# Fitting a nanobody to a Streptomyces C2 domain

A protein surface that mixes charged groups with aromatic rings poses an awkward chemical problem. A binder must replace the water it strips from the charges and cover the rings closely, all without crowding its own loops. The site considered here, on a C2 domain-containing protein from Streptomyces, combines several carboxylates with an arginine, two tyrosines and a stretch of exposed backbone.

Target sequence: MGVLKIGRLECIKQEDWNGKDDIYITINGGKPVYSTQIGEDGKRDINKSFRFEGDVAVVRMYESDSADDDDLLGEQVPLAGYGEMKFREDDAYYTLSYKLEP

Starting nanobody sequence: EVQLLESGGGEVQPGGSLRLSCAASGFKSFGGLVSWYRQAPGKQREWVSEILSESNINYAESVKGRFTISRDNAKNTLYLQMSSLRAEDTAVYYCAKIVQSRSGPATFHWGQGTLVTVKP

Predicted complex (target, then binder):
Amino acid sequence: MGVLKIGRLECIKQEDWNGKDDIYITINGGKPVYSTQIGEDGKRDINKSFRFEGDVAVVRMYESDSADDDDLLGEQVPLAGYGEMKFREDDAYYTLSYKLEP
Amino acid sequence: EVQLLESGGGEVQPGGSLRLSCAASGFKSFGGLVSWYRQAPGKQREWVSEILSESNINYAESVKGRFTISRDNAKNTLYLQMSSLRAEDTAVYYCAKIVQSRSGPATFHWGQGTLVTVKP
């Protein structure tokens, strides 16, 4: 069990070519812990800490176009004490800054 | 009805190779994240490998360099090529497909498993 602090979300390149992306973030397959509509050059200061069970936090970002089986933009497992996670599937490019708290 | 069916398990000597297959049916799409897990007797099920795309493949440290995951979307089939097998690789191997929506946690779909035995 640990704590992951997520700092800033940045959209470098959106997945949808028409309009803004409707994205959400999950940790270890749970319910979305954060969601927002965001377009290219958009930024969101999340600055929230999330507890996770197990040895690592598996962070996934999705773009929602439908009610089920949403598009996965990437999956990251932060192992350094702090850093930046990059999500680059489906021609999207997002970053999340993070800090692992002991 | 969705189904995942593993095959390719069997007995092998240490250092040997096996290729596991996981045939999928009934899914809306075989895209997205698919994974291999394993469970040795008396132990917890553990993650082995996963593939999201040809450029996004991850392995557990214990199998890096020895196992290779791949997927054939035209055949809806996931593969695990295992080489340099060791006694500690003995386990039932499962494939899993994770389905996520914004309304709730991921749902996990599991196969029934295929047994790999590496003789000591």

Numbering is sequential along each chain and follows no antibody scheme. All structures and binding changes here are computed rather than measured, reflecting how a predictive model judges each mutant's interface.

In the starting model, the binder's CDR1 meets target R60 and D68. CDR2 lies against target L72 and E89, with binder E50 near the like-charged target E75. CDR3 spans target Y24 and Y62, the loop around G29 and the acidic run from D68 to D70. Each mutant is made from the incumbent, the best design so far, and substitutions always refer to the binder.

(1) For N58R/A106Q, the predicted result is a gain in binding over the starting design. In CDR2, N58 only grazes target E75, whereas the longer, positive arginine forms a salt bridge with it, hydrogen bonds to its backbone and rests against target V77. In CDR3, Q106 keeps alanine's backbone hydrogen bond with target G29 and adds a hydrogen bond to target R60. These additions apparently outweigh two losses: the backbone hydrogen bond from binder R102 to target D70, and the contact of binder P105 with target K31. Neither substitution can be credited separately, and both pass into the new incumbent.

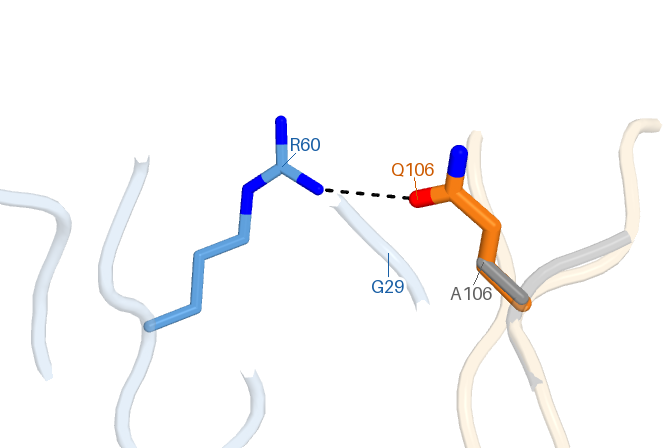
A106Q is shown with the old side chain in gray, the new one in orange, and target G29 and R60 in blue. In every panel, a dashed line is a polar contact in that particular model; only those that persist from model to model count as bonds in the text.

(2) The predicted affinity of E50L/G104W is far lower than the incumbent's. Leucine removes a negative charge near target E75, while tryptophan adds a large ring where CDR3 skims target G30, K31 and P32. The model cannot place this mutant reliably, so its new contacts are unknown. Any relief of repulsion may be outweighed by crowding, or by the loss of glycine's backbone freedom.

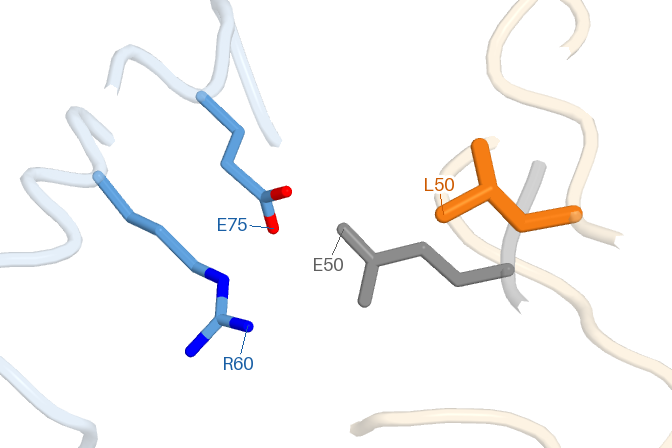
E50L is shown with target R60 and E75.

(3) Under R58S/P105E, the computed affinity moves sharply downward. No dependable complex emerges, but serine is too short to reproduce arginine's reach to target E75 and V77. Glutamate also replaces a rigid CDR3 proline that lies against target G30, and brings negative charge toward an already acidic site. Either change could contribute.

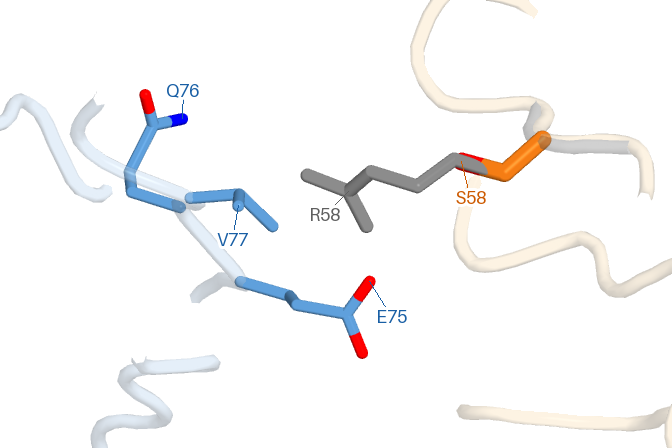
R58S is laid onto the incumbent's pose beside target E75, Q76 and V77.

(4) For E50D/L52F, the predicted outcome is a large loss of affinity. Aspartate shortens the side chain near target E75 without removing its charge. Binder L52 fits against target L72, G74 and E89, where a rigid phenyl ring may be too bulky, although the mutant's placement is too uncertain to confirm a clash.

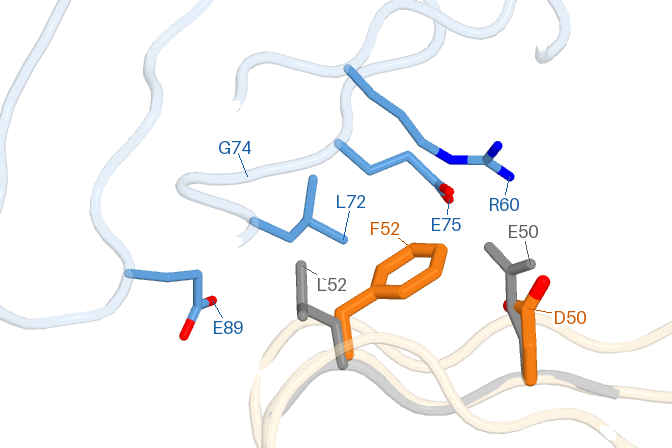
E50D/L52F is laid onto the incumbent's pose with target R60, L72, G74, E75 and E89.

(5) The R58A/S103Y mutant is expected to bind much less tightly than the incumbent. Alanine cannot form the salt bridge with target E75. Binder S103, in CDR3, has no consistent partner on the target, and without a credible docking arrangement there is no sign that tyrosine finds one.

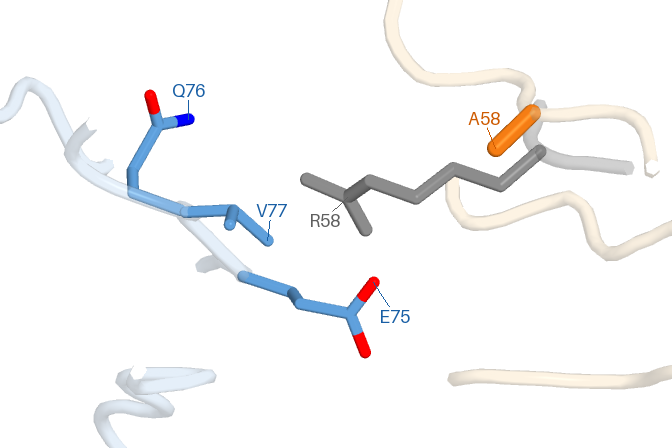
R58A is shown with target E75, Q76 and V77.

(6) R58M/G104I greatly impairs predicted binding. Methionine offers much of arginine's length but no charge to pair with target E75. Isoleucine puts a branched side chain at the glycine beside target G30 to P32, possibly restricting the loop. The model settles on no arrangement that would distinguish these explanations.

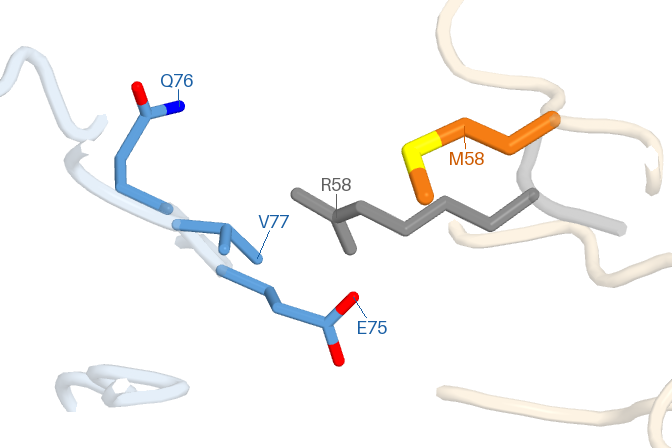
R58M is shown with target E75, Q76 and V77.

(7) For I98T/Q106A, the predicted result is a loss of binding relative to the incumbent. Restoring alanine preserves the backbone hydrogen bond with target G29 but removes the hydrogen bond to target R60. In the same loop, T98 still brushes target D69 but lacks isoleucine's faint contact with R60, and binder L33 also loses its packing against that arginine. The common thread suggests that engaging target R60 is useful, though the substitutions' shares cannot be separated.

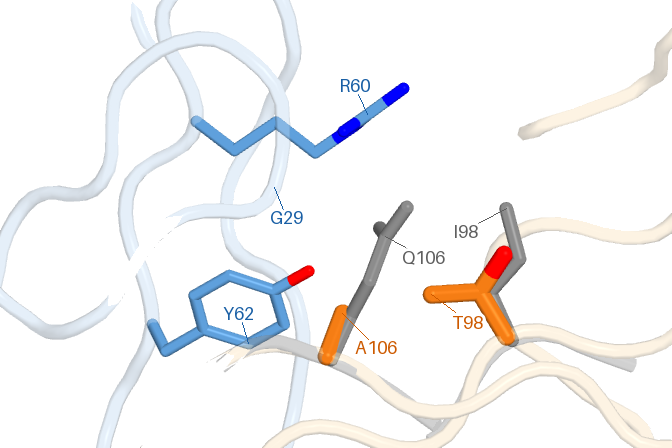
I98T/Q106A is shown with target G29, R60 and Y62.

(8) The modelled affinity of N56E/Q100Y is far below the incumbent's. Binder N56 sits at the fringe of target E75 and E89, where another carboxylate would probably be repelled. Binder Q100 nestles against target Y24, T26 and Y62 while its backbone hydrogen bonds with that of target D70. Tyrosine may not fit this CDR3 position, but no trustworthy complex is available to inspect.

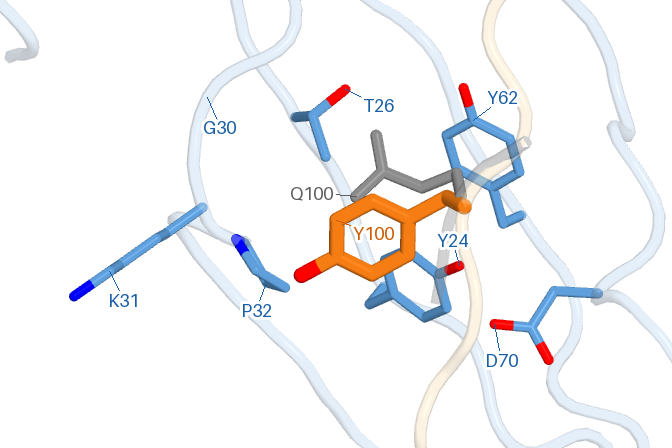
Q100Y is shown among target residues including Y24, T26, Y62 and D70.

(9) Under Q100Y/P105E, predicted affinity falls steeply. The binder's position becomes uncertain after changes to both the glutamine against the target tyrosines and the proline against target G30. Each substitution has already appeared in an unfavorable pair, so combining them isolates neither.

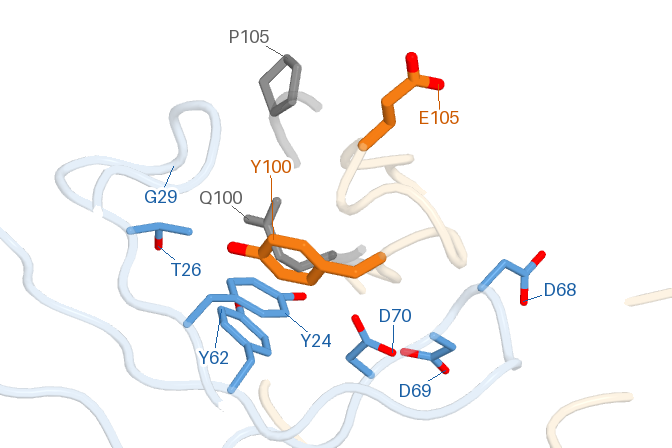
Q100Y/P105E is laid onto the incumbent's pose near target Y24, T26, G29, Y62 and D70.

(10) For R58K/Q100Y, the predicted outcome is a large drop in affinity. Lysine retains a positive charge for target E75, although it lacks arginine's broad hydrogen bonding group. With Q100Y also present and the complex unresolved, this says little about whether lysine alone would serve.

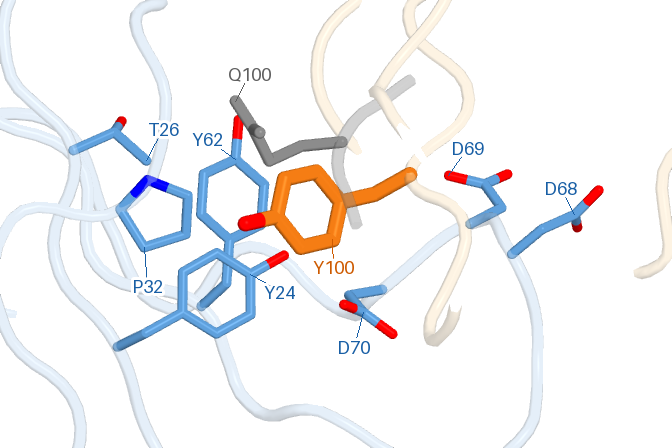
Q100Y is laid onto the incumbent's pose near target Y24, T26, P32, Y62 and D70.

(11) The N56T/I98F mutant is expected to bind far more weakly than the incumbent. Both original residues are peripheral, with N56 just reaching target E75 and E89, and I98 just reaching target R60 and D69. These light contacts do not explain so large an effect, and the mutant has no reliable placement.

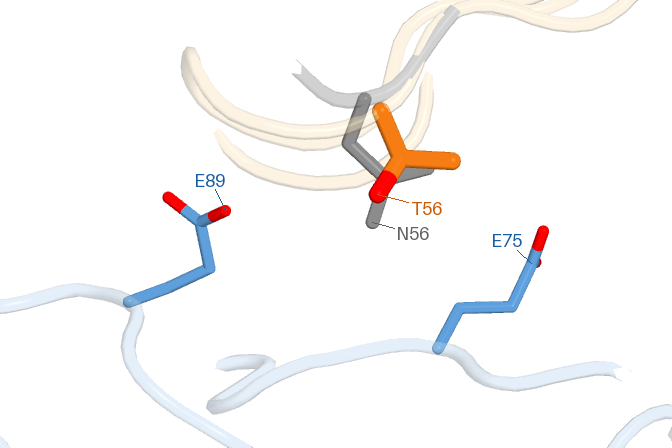
N56T is laid onto the incumbent's pose beside target E75 and E89.

(12) R58A/Q100Y severely weakens computed binding. It removes CDR2's salt bridge to target E75 while enlarging the CDR3 residue seated on target Y24, T26 and Y62. Disturbing both loops at once could explain why the model finds no convincing fit.

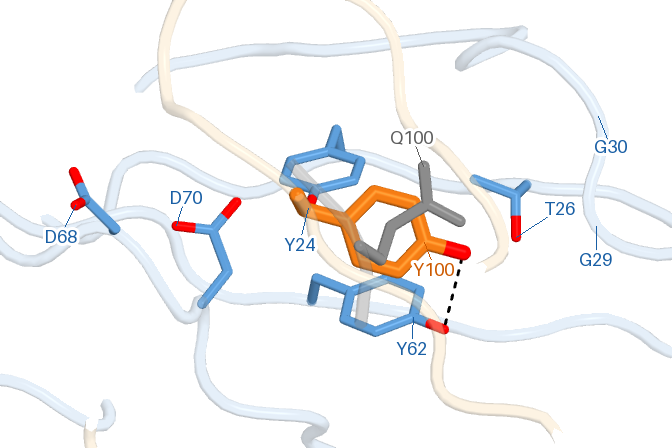
Q100Y is shown with target Y24, T26, Y62, D68 and D70.

(13) For V99R/S101Y, the predicted result is a large loss of binding. In the incumbent's CDR3, V99 rests on target D69 and S101 on target D68. Arginine would seem to complement these acids, but opposite charges pair well only when geometry allows. Two larger side chains may overfill the space, an inference that the poorly defined complex cannot test.

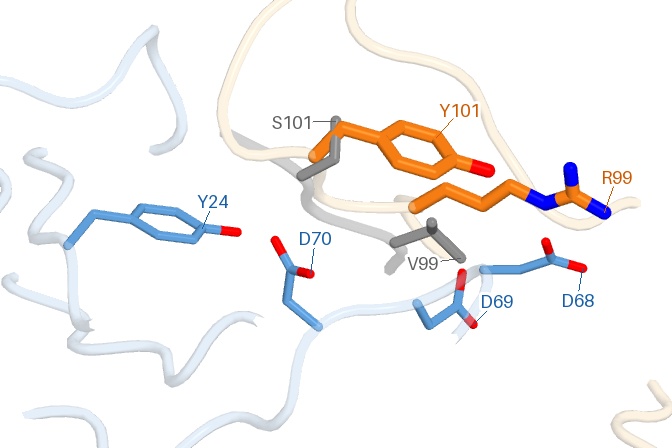
V99R/S101Y is shown with target Y24, D68, D69 and D70.

(14) The computed affinity of Q100F/R102S is much lower than the incumbent's. Phenylalanine, like tyrosine, replaces a flexible amide with a ring beside target Y24 and Y62. Serine removes the long CDR3 side chain that forms a salt bridge with target D22 and leans on target Y24. Lacking a secure pose, the mutant does not reveal which change matters more.

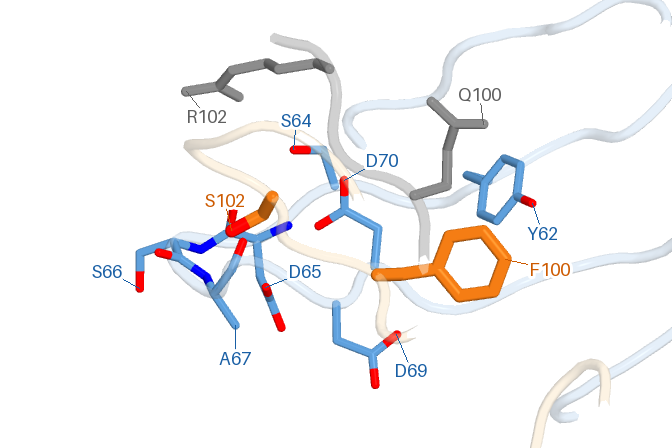
Q100F/R102S is laid onto the incumbent's pose near target Y62, S64, D69 and D70.

(15) Under S53H/S101Y, modelled affinity moves far downward. Binder S53 hydrogen bonds to target E89, and histidine may be too large to preserve that geometry. Tyrosine again adds bulk beside target D68. Both sites may favor small residues, though the new contacts cannot be assigned.

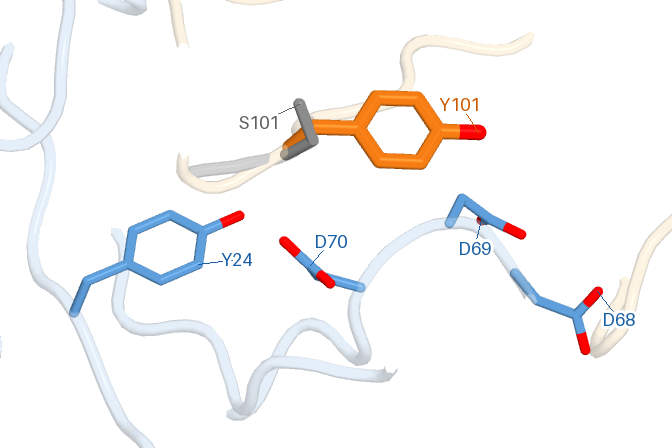
S101Y is shown with target Y24, D68, D69 and D70.

(16) For L52V/R102Q, the predicted outcome is a large gain of affinity. The smaller valine keeps contact with target L72 and E89, and touches target E75 in place of G74. Glutamine gives up the salt bridge to target D22, stays against target Y24 and adds contact with target S64. That salt bridge is therefore dispensable in this combination. Shorter side chains may let both loops seat more comfortably, but neither substitution is tested alone. Both join N58R/A106Q in the new incumbent.

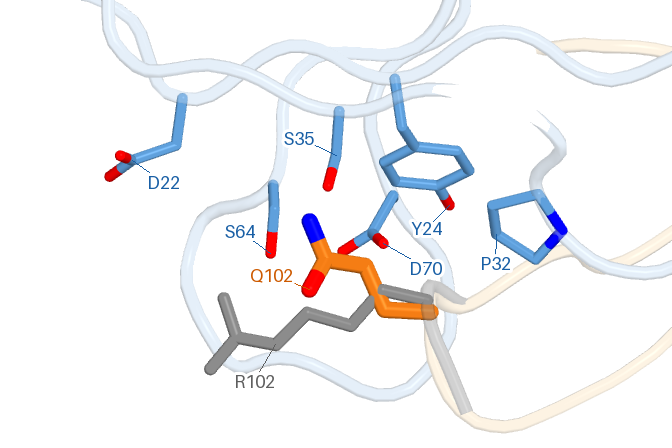
R102Q is shown among target residues including D22, Y24 and S64.

(17) The S53Y/P105Y mutant is expected to bind much less tightly than this incumbent. Large rings replace the serine that hydrogen bonds to target E89 and the proline lying on target G30. No clear binding geometry results, perhaps because these close approaches leave little room for added bulk.

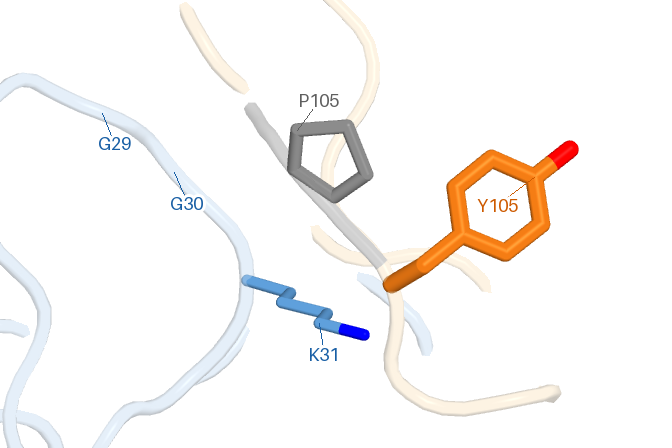
P105Y is laid onto the incumbent's pose beside target G29, G30 and K31.

(18) I98P/G104V strongly impairs predicted binding. Binder I98 only brushes target D69, and G104 only skims target G30 to P32, so lost packing is an unlikely explanation. Proline and valine both narrow the backbone's options and may reshape CDR3, although the complex is too uncertain to show this.

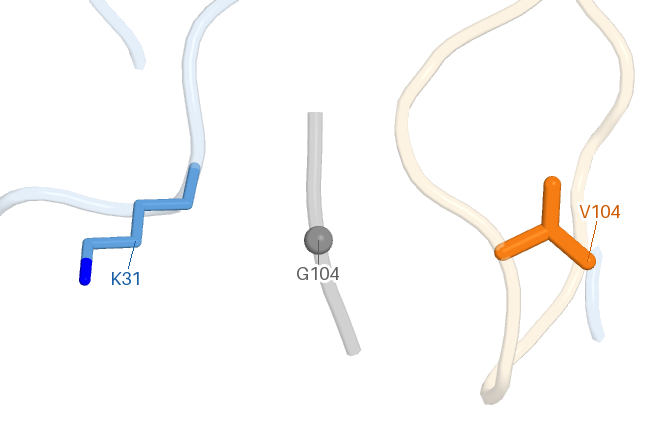
G104V is laid onto the incumbent's pose beside target K31.

The best design overall is mutant 16, which carries L52V/N58R/R102Q/A106Q. It is predicted to bind far better than the starting nanobody, with moderate confidence in the modelled interface.

Final sequence: EVQLLESGGGEVQPGGSLRLSCAASGFKSFGGLVSWYRQAPGKQREWVSEIVSESNIRYAESVKGRFTISRDNAKNTLYLQMSSLRAEDTAVYYCAKIVQSQSGPQTFHWGQGTLVTVKP

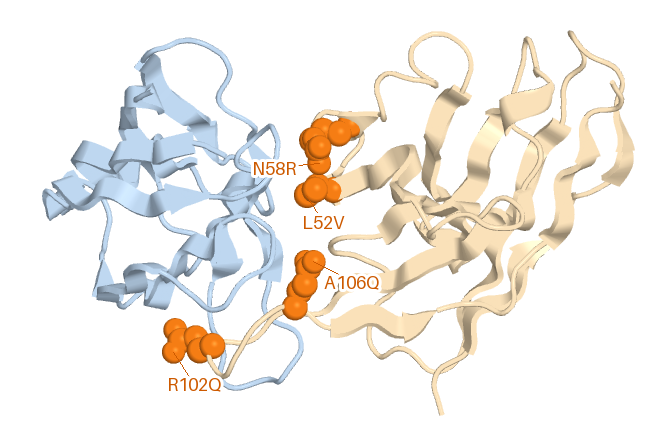
The whole final complex is shown with the target in pale blue, the binder in pale orange and the side chains that differ from the start as orange spheres.

Against this target, the predictions favor an interface carried mainly by CDR2 and CDR3. In CDR2, they favor a compact hydrophobic residue at 52 against target L72 and E89, a small hydrogen bond donor at 53 for target E89, and arginine at 58 to reach target E75 and V77. Binder E50 remains near target E75 but forms a salt bridge with target R60 in the final model, so its charge is not simply a liability.

In CDR3, the favored design uses neutral, polar glutamines: Q100 against target Y24, T26 and Y62, Q102 against target Y24 and S64, and Q106 bonded to target G29 and R60. Binder L33, from CDR1, also covers that arginine. The modestly sized V99 and S101 of the binder meet target D69 and D68, binder K97 pairs with target D69, and binder G104 and P105 follow the target loop around G30.

The predictions discourage giving up binder R58, placing aromatic rings at 52, 53, 100 or 101, adding acids at 56 or 105, and replacing I98, G104 or P105. Since every mutant carries two substitutions, these cautions describe combinations and do not establish individual effects. Overall, the models favor charge placed where it can reach a specific partner, with compact or flexible side chains across the rest of the site.